User: The target is the ribonuclease P protein component of Capnocytophaga canimorsus: MKTTDKAFGFPKSEKICSRKQIERLFTQGKKIQLFPLTLVYCSMNDFEQEVHFKVLMSVPKRNFKKAVHRNRIKRLMRENYRLQKQILEQIPDKYGFAFIFQGREMPDFKFVSERMKACFEKFIQEVS

The starting binder is a nanobody: QVQLVETGGGLVQPGGSLRLSCTASGFIFDIDVATWYRQAPGKQRELVAVIIEEYDIINYTDSVRGRFTISRDNTKNMVYLQMNSLKPEDTAVYYCNVFIDDSWGQGTQVTVSS

The two are predicted to dock like this:
């Protein structure tokens, strides 16, 4: 069975691109702040969301003025999400997530991994 | 800790205008999301306007659409709410929020009365 690529994929269907969902996240979302990450989450059960979770990644322009640096951080966050999202399989409801990088220095992969895992553990505790 | 100070409120006649300002001091804005809320006496705090610059989103509650304009000046760490064609039902304490912090300032009172 060749499921490795799909099991750890980050398909377009799992990425938030709806303006209404983005607005809901940033106006009604709850926050878990574990520096340098902030996880914002909001229930999406009332949307026509075909997947359990949709995610966006944000790196504030004020902290990183060059797009190449912001995109590198976003790639680190997406790679970490892709590898860790199976922890969320136990959650029955649909959610939207925003991961916001609050740090001012370039992170490494391991540091992002540890903080993202901690964010997900707290999320699971808060919604279970 | 971010400290938020709202200014620019006051007493104004119906049809008048006010410009509210919000200064964020302490830790500067870490994301490009700002909101204005208002709370009338005995009512829940309600969203008035939101700006999410990364996604080019600006939105308003229906009762103020076309009359109010949210804006930011990142060089001065300021958020504004331009309020035109004010009505008595706009009477409330107005609060800004810069999203990253759950803290609230004292707000600024807007009273629209003849």
């Amino acid at each position: 069975m060749k499921t490795t690529d799909k099991a750890f994929g980050f398909p377009k269907s799992e990425k938030i691109c709806s303006r209404k969902q983005i607005e809901r996240l940033f106006t009604q979302g709850k926050k878990i702040q574990l520096f340098p990450l902030t996880l914002v989450y909001c229930s999406m059960n009332d949307f026509e969301q075909e997947v359990h979770f949709k995610v966006l990644m944000s790196v504030p322009k004020r902290n990183f003025k060059k797009a190449v640096h912001r995109n590198r951080i976003k790639r680190l966050m997406r790679e970490n999400y892709r590898l860790q999202k199976q922890i969320l399989e136990q959650i029955p409801d649909k959610y939207g997530f925003a991961f916001i990088f609050q740090g001012r220095e370039m992170p490494d992969f391991k540091f992002v991994s540890e903080r993202m895992k901690a964010c997900f553990e707290k999320f699971i505790q808060e919604v279970s | 800790q971010v400290q938020l100070v709202e200014t620019g409120g006051g007493l104004v006649q119906p049809g008048g205008s006010l410009r509210l300002s919000c200064t964020a001091s302490g830790f500067i804005f870490d994301i490009d999301v700002a909101t204005w809320y208002r709370q009338a006496p005995g009512k829940q705090r309600e969203l008035v306007a939101v700006i999410i610059e990364e996604y080019d989103i600006i939105n308003y509650t229906d009762s103020v659409r076309g009359r109010f304009t949210i804006s930011r000046d990142n060089t001065k760490n300021m958020v504004y709410l331009q309020m035109n064609s004010l009505k008595p039902e706009d009477t409330a304490v107005y609060y800004c929020n810069v999203f990253i912090d759950d803290s609230w300032g004292q707000g600024t009172q807007v009273t629209v009365s003849s």

With each chain numbered sequentially, how does it sit?

Model: All structures and binding changes here are predictions, not measurements. The nanobody covers a target helix bearing R19, I22, E23, F26 and T27. Binder I31, V33, I52 and F99 gather around target F26, while CDR2 and the framework's Y37 and L47 line the helix. CDR1 reaches target R62, and CDR3 meets the strand carrying target K31.

User: Is the I57F variant predicted to lose affinity?

Model: Yes, affinity is lost in the prediction. In CDR2, I57 rests against target R19 and I22. Phenylalanine keeps R19 but trades I22 for E23, and binder I52 and Y55 lose I22 too. Although the backbone hydrogen bonds rearrange and a new one appears, the ring seems to disturb the hydrophobic packing around target I22.

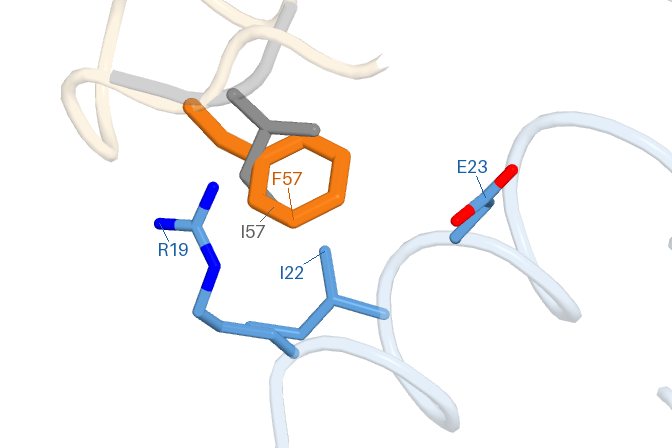
I57F beside target R19, I22 and E23, with the old side chain gray, the new one orange and target residues blue. Throughout, dashed lines are the polar contacts of just the one model drawn; the description keeps to bonds found in a majority of the models.

User: Should F99Q retain less affinity than the parent sequence, which is still the starting design?

Model: Yes, it is predicted to retain less. F99 in CDR3 lies against target F26, K31 and V40, with a backbone hydrogen bond to K31. Glutamine makes no lasting contact, and binder I100 takes over that bond. A polar amide is probably a poor substitute on this largely nonpolar patch.

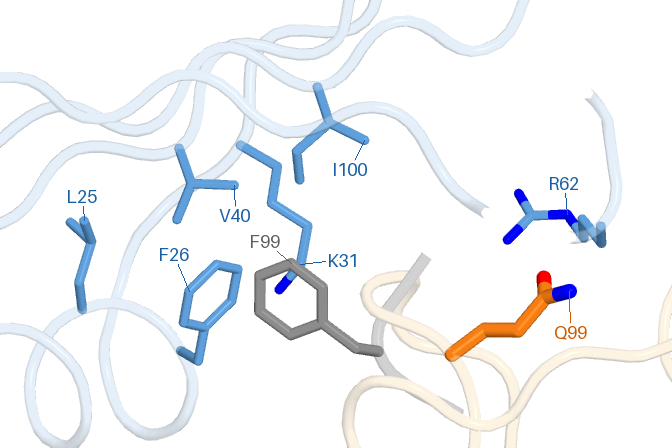
F99Q with target F26, K31 and V40.

User: For binding, is I57T an upgrade or a downgrade?

Model: A large predicted downgrade. No reliable complex emerges, so there are no new contacts to inspect. Threonine is branched like isoleucine but smaller and more polar, and may cover target R19 and I22 poorly. Together with I57F, this suggests that both shape and hydrophobicity matter here.

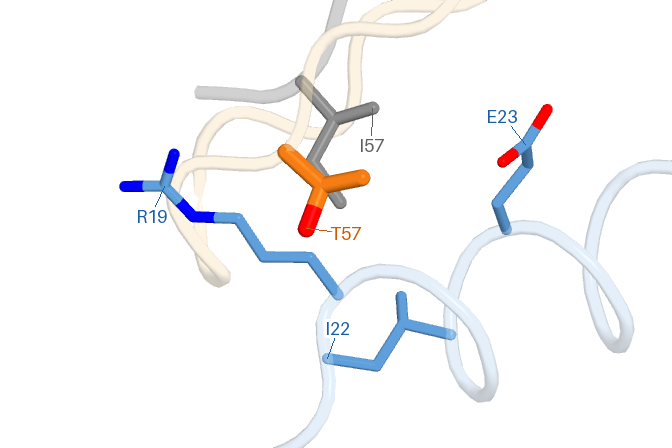
I57T with target R19, I22 and E23.

User: Is F29R/I52T/F99Y predicted to strengthen or weaken binding?

Model: Predicted to weaken it greatly, leaving the binder's placement uncertain. In the parent sequence, F29's backbone bonds to target R62, I52 touches target I22 and F26, and F99 also meets F26. Adding positive charge near R62 or polarity around F26 could hurt, but the three edits cannot be separated.

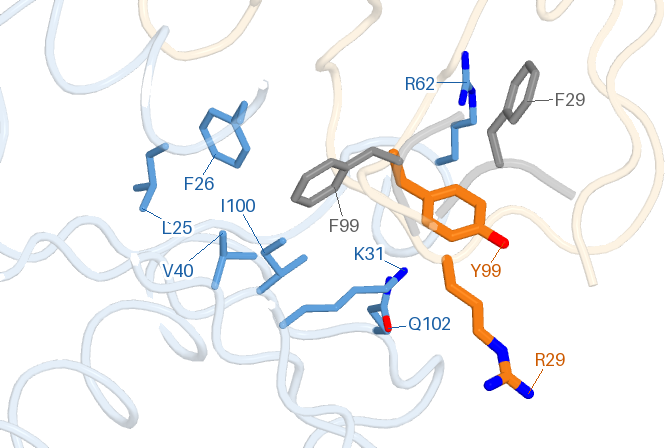
F29R and F99Y with target F26, K31, V40 and R62.

User: Does E54W reduce the binder's predicted affinity?

Model: Yes, it reduces it. E54 in CDR2 has a hydrogen bond to target S58 and a salt bridge with target K74. Tryptophan gives up both to lean on target F26 and I100, while binder I31 loses its contact with the latter. The bulky ring may be displacing existing packing rather than adding to it.

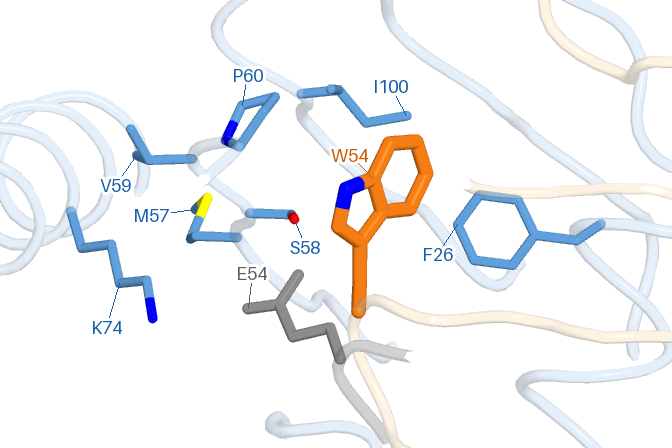
E54W with target F26, S58, K74 and I100.

User: Would D30Q/V50A/I57T be expected to raise or lower binding?

Model: Lower it sharply, most likely, and no dependable binding arrangement is found. In the parent sequence, D30 only grazes target P60, N63 and Q102, while V50 sits on target E23 and T27. I57T is a large setback by itself, so this says little about the other two edits.

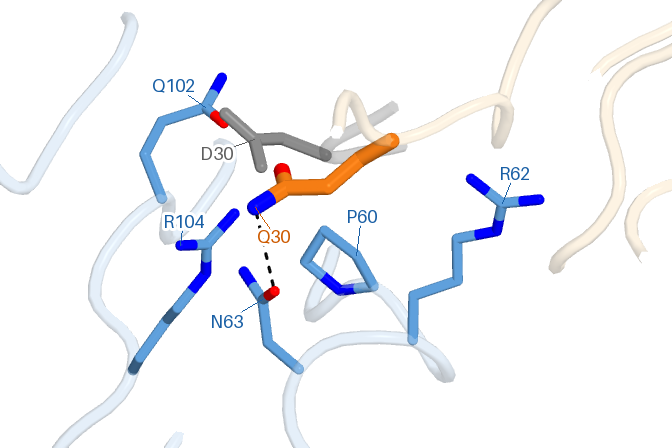
D30Q with target P60, R62, N63 and Q102.

User: Does F99Y alone lose affinity?

Model: Yes, a loss is predicted. Tyrosine still touches target F26, K31 and V40, but the backbone bond to K31 disappears. In CDR1, F29 loses its bond to target R62 and I31 loses target I100. Accommodating the extra hydroxyl may shift the binder.

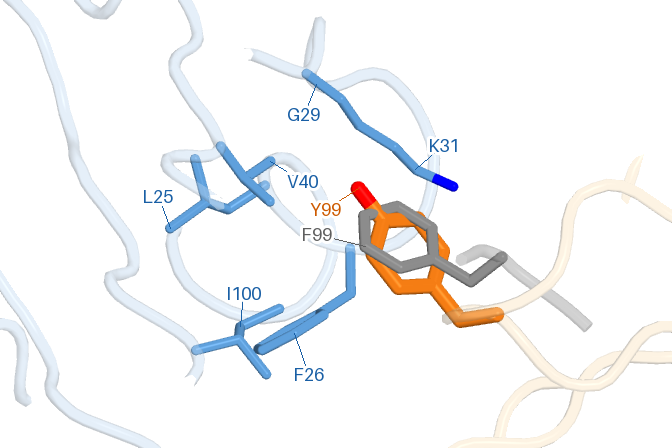
F99Y with target F26, K31 and V40.

User: Does F29V/I52M/Y55P retain less affinity than the parent sequence?

Model: Yes, far less in the prediction, which yields no trustworthy complex. Binder I52 and Y55 normally share target I22, and Y55 also reaches target L56. Proline removes that ring and constrains the CDR2 backbone, a plausible cause, though the edits at 29 and 52 may contribute.

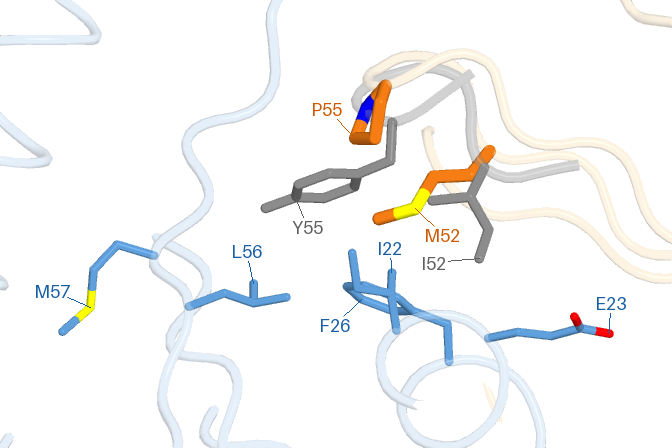
I52M and Y55P, superimposed on the parent sequence's pose, with target I22, F26 and L56.

User: Is Y55A an upgrade or a downgrade?

Model: A large predicted downgrade, with no convincing fit to the target. Alanine's methyl group is probably too small to span target I22 and L56 as tyrosine does. Since this edit comes alone, it points to a need for a substantial side chain at binder position 55.

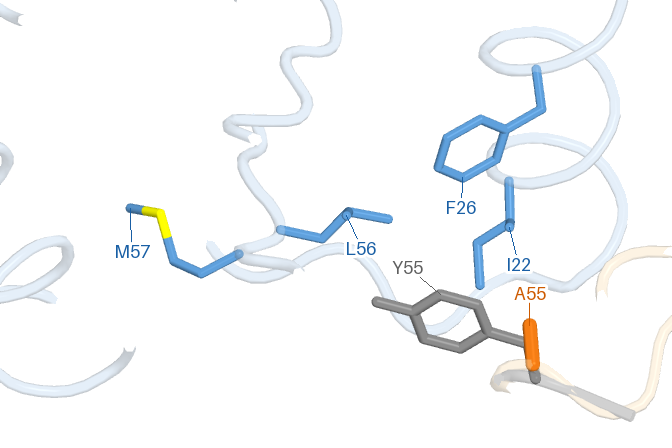
Y55A, superimposed on the parent sequence's pose, with target I22, F26 and L56.

User: Is F29K/D30N/I100Y predicted to strengthen or weaken binding?

Model: Neither; predicted binding stays about the same. Binder I100 has a backbone bond to target Q33, whereas Y100 hydrogen-bonds to target R62 and also touches target I100 and Q102. Binder N30 and D32 engage R62 too, the latter by a salt bridge. However, position 29 loses its bond to R62 and binder I31 loses target I100. The gains and losses may cancel, and the parent sequence stays.

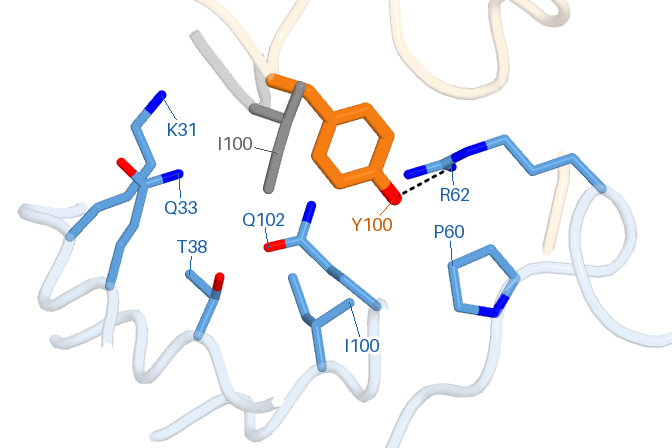
I100Y with target Q33, R62, I100 and Q102.

User: Does D32L/F99M reduce affinity?

Model: No, it leaves predicted affinity about as is, so the parent sequence is unchanged. Methionine gives up F99's contacts and merely brushes target Q102. Position 32 in CDR1 goes from skimming target K61 to resting on target P60 and I100. That new nonpolar contact may offset the lost ring, but neither edit is tested alone.

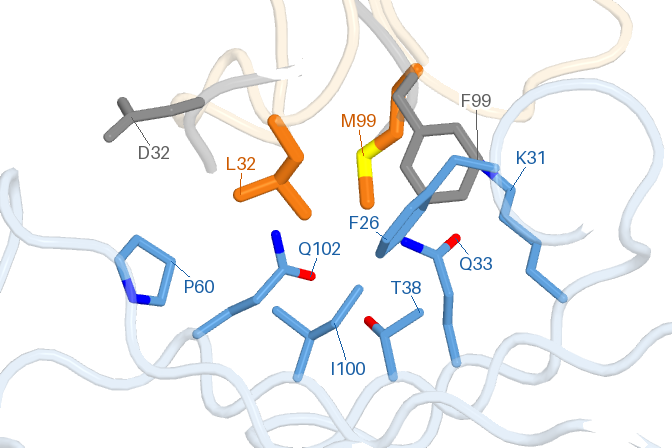
D32L and F99M with target F26, P60, I100 and Q102.

User: Would D30N/Y55F be expected to raise or lower binding?

Model: Raise it, most likely, and this variant becomes the parent sequence. F55 keeps tyrosine's contacts with target I22 and L56 and adds F26, while the uncharged N30 settles against target P60. A ring without a hydroxyl plausibly suits that hydrophobic cluster, though the credit belongs to the pair.

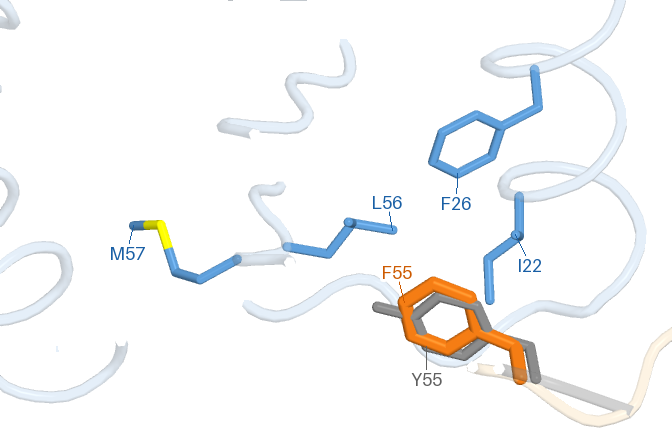
Y55F with target I22, F26 and L56.

User: Does adding N59H lose affinity?

Model: Yes, predicted affinity falls. N59 in CDR2 both touches and hydrogen-bonds to target E23. Histidine only skims E23 and T27, while binder N30 loses target P60 and binder I52 loses target I22. The larger ring apparently cannot reproduce the amide's bonding geometry.

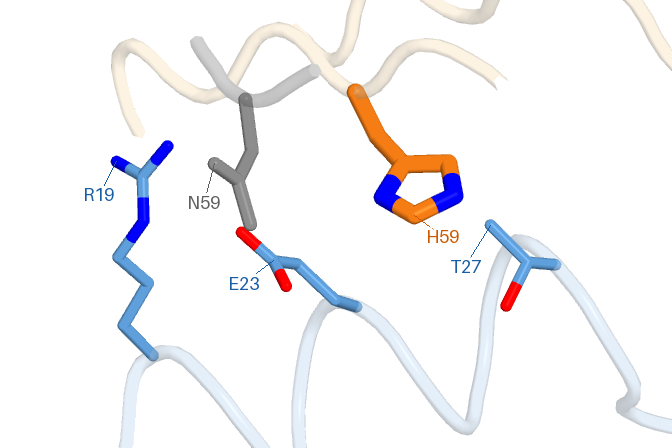
N59H with target R19, E23 and T27.

User: Does I100L retain less affinity than the parent sequence?

Model: No, it is predicted to hold more, and the edit is carried forward. In the parent sequence, binder I100 bonds through its backbone to target Q33 and touches target T38 and Q102. Leucine instead lies against target F26, T27, G29 and K31, and binder F99 picks up T38. Moving the branch point apparently lets CDR3 nestle at the helix's end, outweighing the loss of binder D102's salt bridge with K31 and F55's contact with F26.

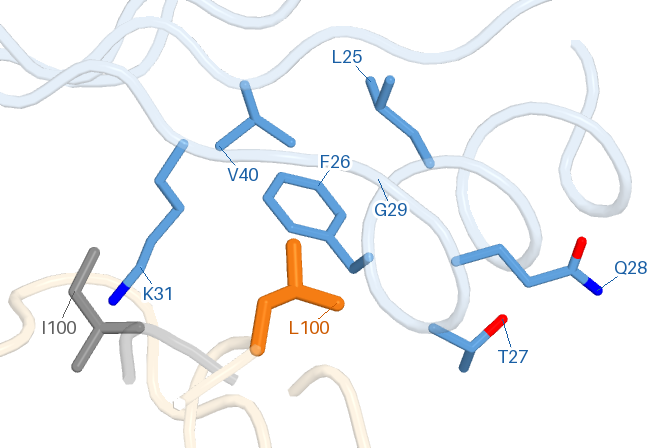
I100L, with the earlier binder superimposed on the variant's pose, beside target F26, T27, G29 and K31.

User: Is I28T/D32G/D101S an upgrade or a downgrade?

Model: A predicted upgrade, making it the new parent sequence. Position 28 has no lasting contact before or after, position 101 just grazes target K31 either way, and glycine removes the salt bridge D32 now has with target R62. Elsewhere, binder Y37 bonds to target T27's backbone, F55 regains target F26 and I57 reaches target E23, while E54 loses its bond to target S58. The edited residues' own contacts do not explain the gain; a change in loop shape might.

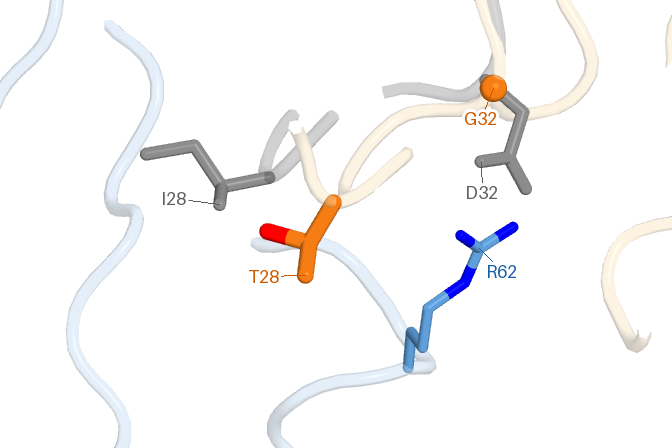
I28T and D32G with target R62.

User: Which design is best overall?

Model: The one carrying I28T/D30N/D32G/Y55F/I100L/D101S. It has a confidently modelled interface and far better predicted binding than the start.

Its sequence is: QVQLVETGGGLVQPGGSLRLSCTASGFTFNIGVATWYRQAPGKQRELVAVIIEEFDIINYTDSVRGRFTISRDNTKNMVYLQMNSLKPEDTAVYYCNVFLSDSWGQGTQVTVSS

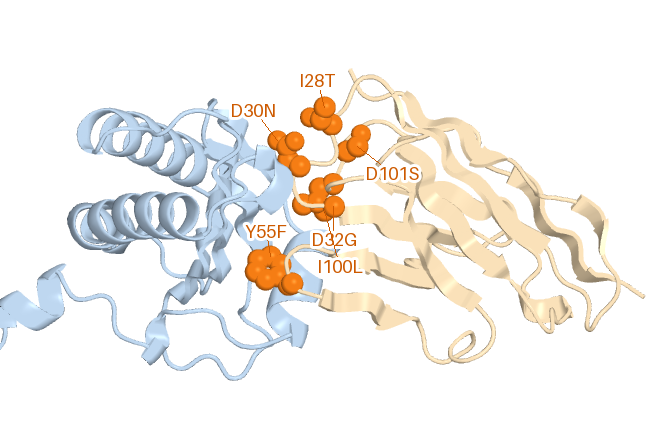
The final complex, with the target pale blue, the binder pale orange and side chains that differ from the start as orange spheres.

User: What does this target want from a binder?

Model: The predictions favor close hydrophobic packing around target I22 and F26, supplied by binder I31, V33, I52, F55, I57, F99 and L100. They prefer a large nonpolar ring at 55, isoleucine at 57, phenylalanine over tyrosine or glutamine at 99, and leucine over isoleucine at 100. Binder L47 and V50 cover target T27.

Hydrogen bonds frame that core: binder N59 to target E23, Y37 to T27's backbone, and the backbones of binder F29, D56 and F99 to target R62, R19 and K31, respectively. Salt bridges seem less decisive, since some are lost as predicted binding improves.

The predictions argue against shrinking 55 to alanine, making 57 polar or aromatic, and putting bulky rings in place of E54 or N59. A well-fitted nonpolar side chain appears to count for more here than a bigger one.